Side-chain substitutions in a nanobody against a DUF2750 protein

The target is a DUF2750 domain-containing protein from Priestia flexa.

Target sequence: MNEREFTSLINSPADVRYNYFIKRVADYEEVWVIVDENNNVMLTKDDEGRDLIPMWPFKAFADYCIEESMINCSSEAIDLSEFMDEFLPDIENYEILPSVFWNLEDSGVLTVKDLLRDLNNELLSYK

Starting nanobody, numbered sequentially along the chain: QVQLVESGGGLVQAGGSLRLSCAASGIILSGLAVAWYRQDPGKQRALVARILATGLANYDDSVKGRFTISRDNAKNTVHLQMNSLKPEDTAVYYCNAFNAKTGTNYWGQGTQVTVSS

Predicted complex (target, then binder):
């Protein structure tokens, strides 16, 4: 991905970034999250106090969101099958919402059920 | 029959440490999400720490840097190392395991942690 394409996407509206996430993740079969050195996954909160896990379709986008104060943090990939079959049901059980393609300003925040529906629908196009 | 059994609770002075253990029988924890909850009298159980099936962990803000969740797959056990304990950490602590394939939650019966001034 070239620098111009990266900048255009990171500055796009949240719904455009969400659609990009669905397509890219279904195609390349991995999802990126930010972790610390002890394998603790980054959590954020929305204005209502809900727990969110930010996630990205591509390593470079996750890395862009690692702030200077986040000592010893890095991006980590989760295979799509593990993401859909284990990670998403786990976070749903513990009342954590996906925060799709956060760009330091906003993200697509939705239920695990809606995210799974959209991913499954996109995956059908590859059969 | 599936059982989760917590141990390691007790009475400790502020600033002290405890190590809680959650031992499982009838299921294998290594493929499950496991969490520690606390319950104060008259309140709902609140999440303290969890470790997902992927191995990724996270914590309630009040315990970050003081508590550490970990797995011991050889013993089919999950631990909560509780350091720098405060009186406000006093609660009953419950182990929870979740099987994403069946949608089933399992709970232990809890262990009391009491932190005195």
């Amino acid at each position: 991905m070239n620098e111009r394409e990266f900048t255009s996407l990171i500055n796009s509206p949240a719904d455009v970034r969400y659609n990009y996430f669905i397509k890219r993740v279904a195609d390349y079969e991995e999802v990126w999250v930010i972790v610390d050195e002890n394998n603790n996954v980054m959590l954020t909160k929305d204005d209502e106090g809900r727990d969110l896990i930010p996630m990205w379709p591509f390593k470079a986008f996750a890395d862009y969101c690692i702030e200077e104060s986040m000592i010893n943090c890095s991006s980590e990939a989760i295979d799509l099958s593990e993401f859909m079959d284990e990670f998403l049901p786990d976070i749903e059980n513990y009342e954590i919402l996906p925060s799709v393609f956060w760009n330091l300003e906003d993200s697509g925040v939705l239920t695990v059920k809606d995210l799974l529906r959209d991913l499954n629908n996109e995956l059908l196009s590859y059969k | 029959q599936v059982q989760l059994v917590e141990s390691g609770g007790g009475l400790v002075q502020a600033g002290g440490s405890l190590r809680l253990s959650c031992a499982a029988s009838g299921i294998i924890l290594s493929g499950l999400a496991v969490a520690w909850y606390r319950q104060d009298p008259g309140k709902q159980r609140a999440l303290v720490a969890r470790i997902l099936a992927t191995g990724l962990a996270n914590y309630d803000d009040s315990v970050k840097g003081r508590f550490t969740i970990s797995r011991d797959n050889a013993k089919n056990t999950v631990h909560l190392q509780m350091n720098s304990l405060k009186p406000e950490d006093t609660a009953v602590y419950y182990c929870n395991a979740f099987n994403a394939k069946t949608g089933t939650n399992y709970w232990g019966q809890g262990t009391q942690v009491t932190v005195s001034s």

All structures and binding outcomes here are computed predictions, not measurements.

The first variant is Y59W/A97V. In the starting nanobody, the initial baseline, Y59 of CDR2 rests against target N40, while A97 of CDR3 grazes target Y94. Following these substitutions, the target is predicted to be bound far more weakly. No reliable binding arrangement emerges. Both side chains grow, so crowding is plausible, but neither can be singled out.

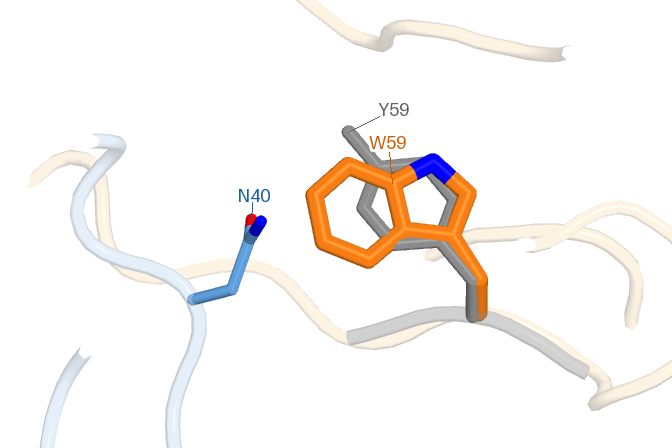
Y59W overlaid on the baseline pose near target N40, with the old side chain gray, the new one orange and target residues blue. In every panel, a dashed line is a polar contact in that particular model; the text follows the consensus of the predictions, so the two can differ.

L52H/A57L changes CDR2, where L52 lies against target F87 and D90, and A57 forms backbone-to-backbone hydrogen bonds with target N39 and V41. In the model, this looks like a large step backward, and the complex cannot be placed with confidence. Polar histidine may suit F87 less well than leucine does, although A57L could also contribute.

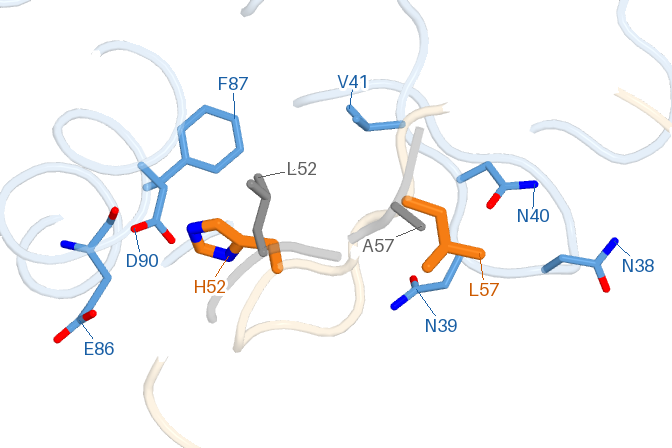
L52H/A57L overlaid on the baseline pose, with target N39, V41, F87 and D90.

L52F/A53L alters the same leucine and its neighbor A53, whose backbone hydrogen-bonds to target D90. This variant is expected to bind much worse, and its position on the target is uncertain. Both replacements are nonpolar but bulkier, suggesting limited room here.

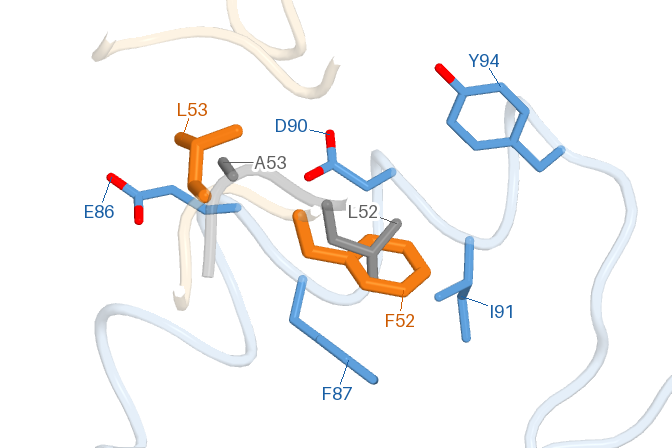
L52F/A53L beside target E86, F87, D90 and Y94.

In T54A/A100K, the original T54 of CDR2 touches target E82 and F87, and A100 of CDR3 touches target P89. The predicted effect on affinity is strongly detrimental. No dependable complex is obtained. Alanine may give up useful packing, or lysine may fit poorly against the proline despite the acidic residues nearby.

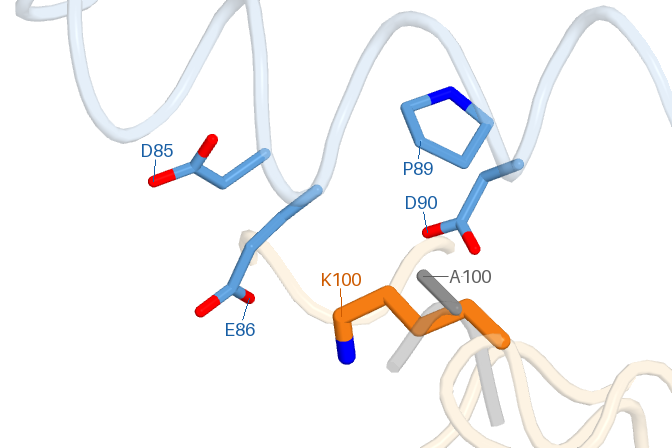
A100K near target D85, E86, P89 and D90.

A53S/T54R replaces the alanine bonded to target D90 and the threonine lying on target E82 and F87. According to the model, it probably raises affinity, and it becomes the baseline. S53 keeps the backbone bond and adds a side-chain hydrogen bond to D90. R54 forms salt bridges with target E76 and E82 and lies along target I78. Elsewhere, binder K101 pairs with target E86 and binder R50 bonds to the backbone of target Y94, while binder A33 and L56 lose contact with target D90 and F87, respectively. A hydroxyl and a positive charge both suit this acidic surface, though their contributions are not separated.

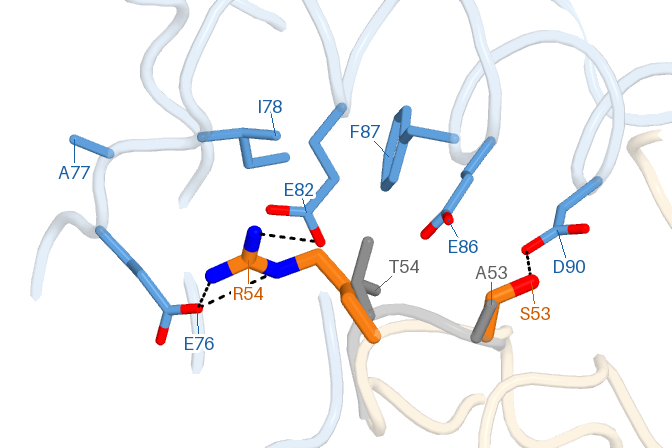
A53S/T54R with target E76, I78, E82 and D90.

L52R/F98G changes L52, now touching target F87, D90 and Y94, and F98 of CDR3, which covers target P89, D90 and N93. With these substitutions, predicted binding falls far below the baseline, and no convincing complex forms. Arginine brings charge to a partly aromatic patch and glycine removes a broad packing surface; either could be costly.

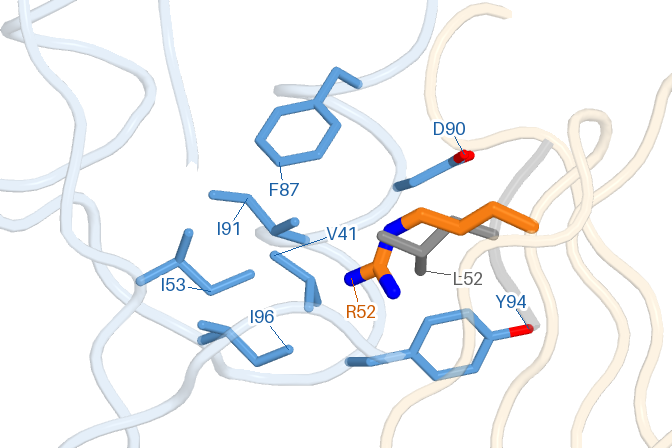
L52R overlaid on the baseline pose among target F87, D90, I91 and Y94.

A57H/N96L replaces A57, with its backbone bonds to target N39 and V41, and N96 of CDR3, which hydrogen-bonds to target Y94. Computationally, this is a major setback, with no trustworthy pose. Leucine cannot supply the asparagine's hydrogen bond, a likely cost. Histidine can in principle keep the backbone pairing, and its role is unresolved.

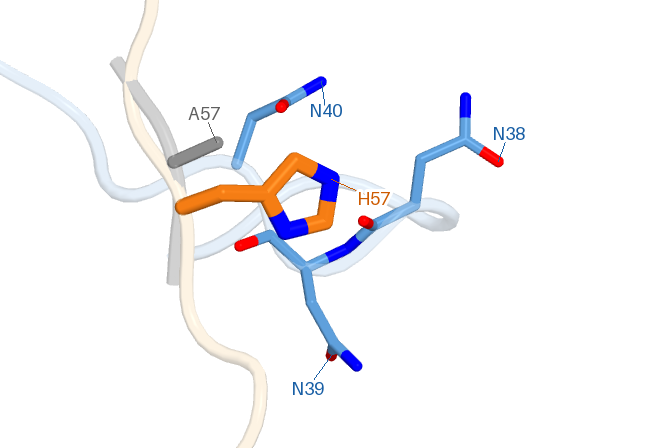
A57H beside target N38, N39 and N40.

L56S acts alone on a CDR2 leucine that nestles against target V35, N39 and V41. The variant is predicted to bind the target much worse, and the model cannot settle on a complex. Serine is probably too small and polar to cover the valines.

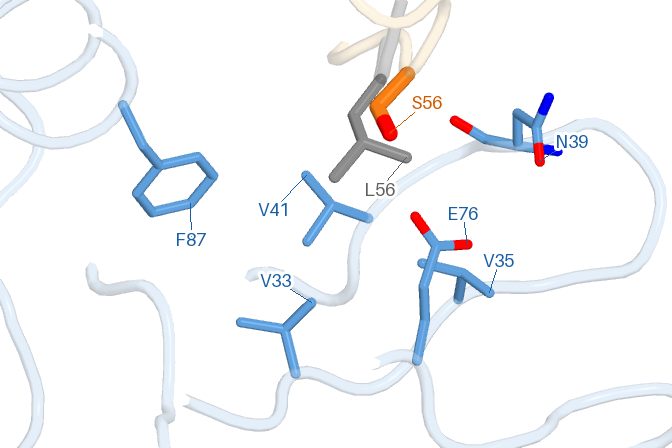
L56S overlaid on the baseline pose near target V35, N39 and V41.

N105L replaces the CDR3 asparagine that hydrogen-bonds to target N93. Its expected effect on affinity is severely harmful, leaving no credible binding arrangement. Leucine is similar in size but lacks the amide, which suggests that the polar contact matters.

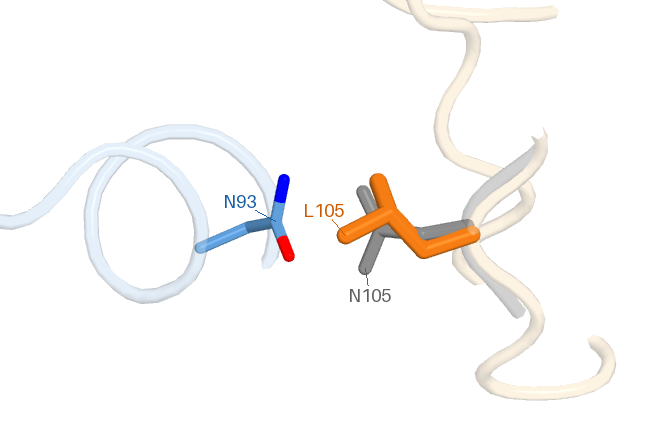
N105L overlaid on the baseline pose next to target N93.

R54K/L56D changes the arginine paired with target E76 and E82 and the leucine on target V35, N39 and V41. The model indicates that affinity probably drops sharply, and it offers no reliable pose. Lysine retains the charge but has less reach than arginine. Aspartate puts a negative charge against the valines of an already acidic target. L56S makes position 56 a likely culprit, but R54K is not tested alone.

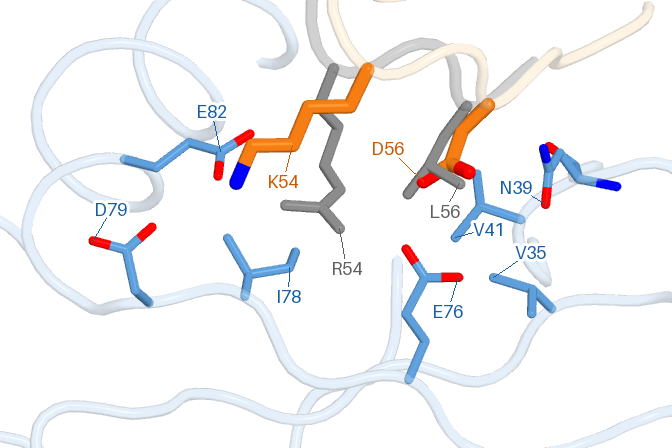
R54K/L56D overlaid on the baseline pose, with target V35, V41, E76 and E82.

N58S shortens a CDR2 residue that touches target V41 and L43. Following this substitution, the target is predicted to be bound far better, and N58S joins A53S/T54R in the baseline. S58 retains only the L43 contact, and binder R50 loses its bond to the backbone of target Y94. These contacts do not explain the gain; perhaps a smaller residue fits more easily beside the backbone pairing at position 57.

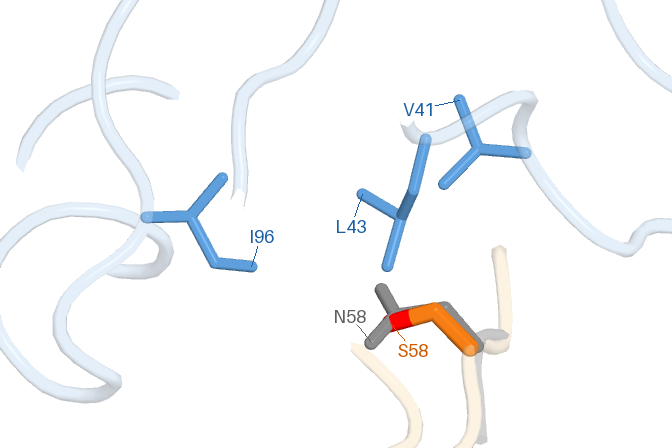
N58S near target V41, L43 and I96.

A97G/N105D alters the alanine at the edge of target Y94 and the asparagine bonded to target N93. In the prediction, it looks like a substantial step backward, with the pose unresolved. Glycine may loosen CDR3, while aspartate cannot donate a hydrogen bond and adds charge that this target may repel.

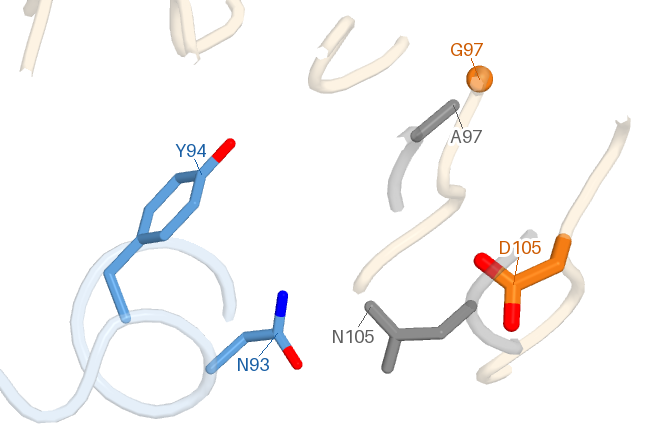
A97G/N105D with target N93 and Y94.

S53L/S58N replaces the serine bonded to target D90 and restores asparagine at the position touching target L43. This variant is expected to bind much worse. L53 lies against target E86 and makes no hydrogen bond to D90, while N58 still touches L43. Binder L56 trades target V35 and N39 for F87, amid other packing changes. Losing the D90 bonds probably hurts, but undoing N58S could itself explain much of the decline.

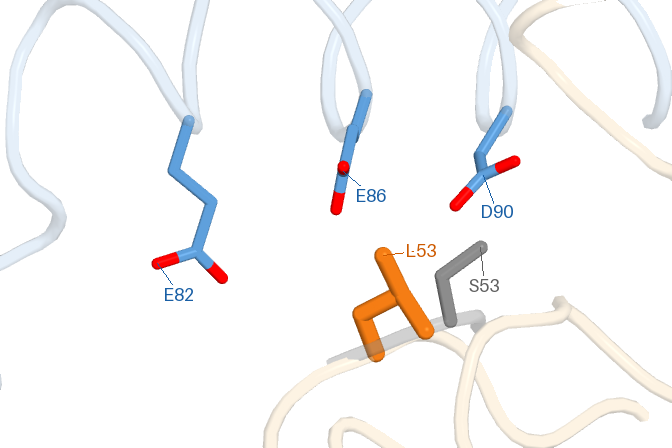
S53L near target E82, E86 and D90.

R54G removes the side chain that pairs with target E76 and E82, lies along target I78 and now also bonds to the backbone of target A77. The computed effect on affinity is strongly detrimental. G54 makes no lasting contact, and the nanobody shifts. Binder R50 loses a salt bridge to target D51, L56 leaves target V35, and S58 leaves target L43. The arginine therefore appears to anchor CDR2, although glycine's flexibility may add to the loss.

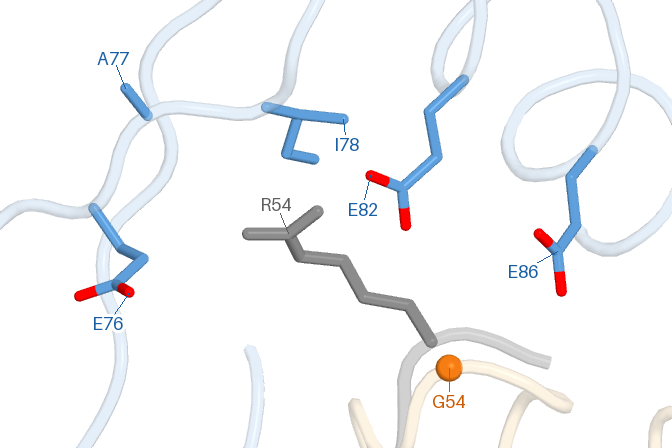
R54G with target E76, A77, I78 and E82.

V34M/A57K changes V34 of CDR1, only marginally in contact with target Y94, and A57, paired with the backbone of target N39 and V41. By the model's estimate, it probably improves affinity, and both substitutions are kept. M34 remains peripheral, and K57 preserves the pairing, so position 57 can accept a long side chain. The new contacts arise elsewhere: framework L47 meets target E95, framework D61 forms a salt bridge with target K45, and binder R50 regains its bond to the Y94 backbone. A subtle repositioning or the added positive charge may help, but neither substitution can be credited alone.

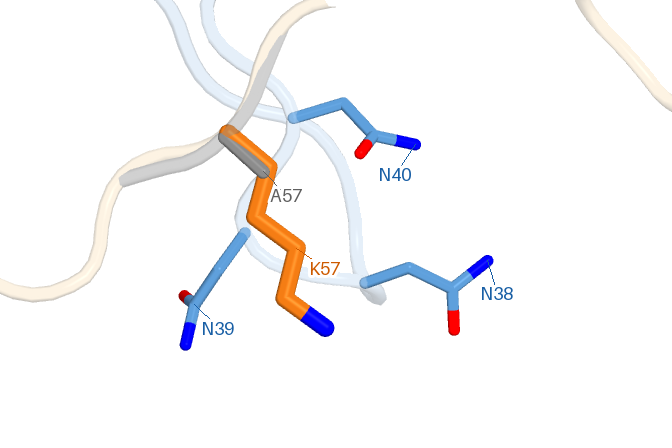
A57K beside target N38, N39 and N40.

The best design overall carries V34M/A53S/T54R/A57K/N58S. Its interface is modelled with confidence, and its predicted binding is far better than that of the starting nanobody.

Final sequence: QVQLVESGGGLVQAGGSLRLSCAASGIILSGLAMAWYRQDPGKQRALVARILSRGLKSYDDSVKGRFTISRDNAKNTVHLQMNSLKPEDTAVYYCNAFNAKTGTNYWGQGTQVTVSS

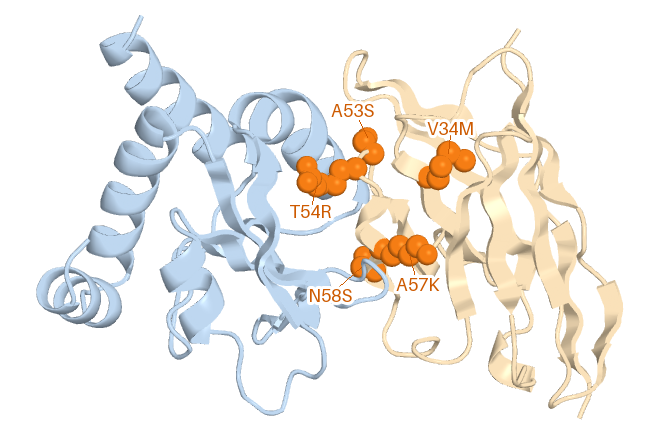
The final complex, with the target pale blue, the nanobody pale orange and the side chains that differ from the start shown as orange spheres.

For this target, the predictions favor a CDR2 that combines charge complementarity with close packing. Binder position 54 favors arginine for target E76 and E82, position 53 a small hydrogen-bonding residue for D90, and position 56 leucine for V35 and V41. Position 57 pairs through its backbone with target N39 and V41, and position 58 prefers serine to asparagine. Binder L52 and F98 cover the target helix around D90, while N96 and N105 offer amides to target Y94 and N93.

The predictions argue most directly against removing the arginine at 54, making 56 small and polar, making 105 nonpolar, or keeping asparagine at 58. Replacing L52, placing leucine at 53 and adding acidic side chains also fare poorly, although that evidence comes only from paired substitutions.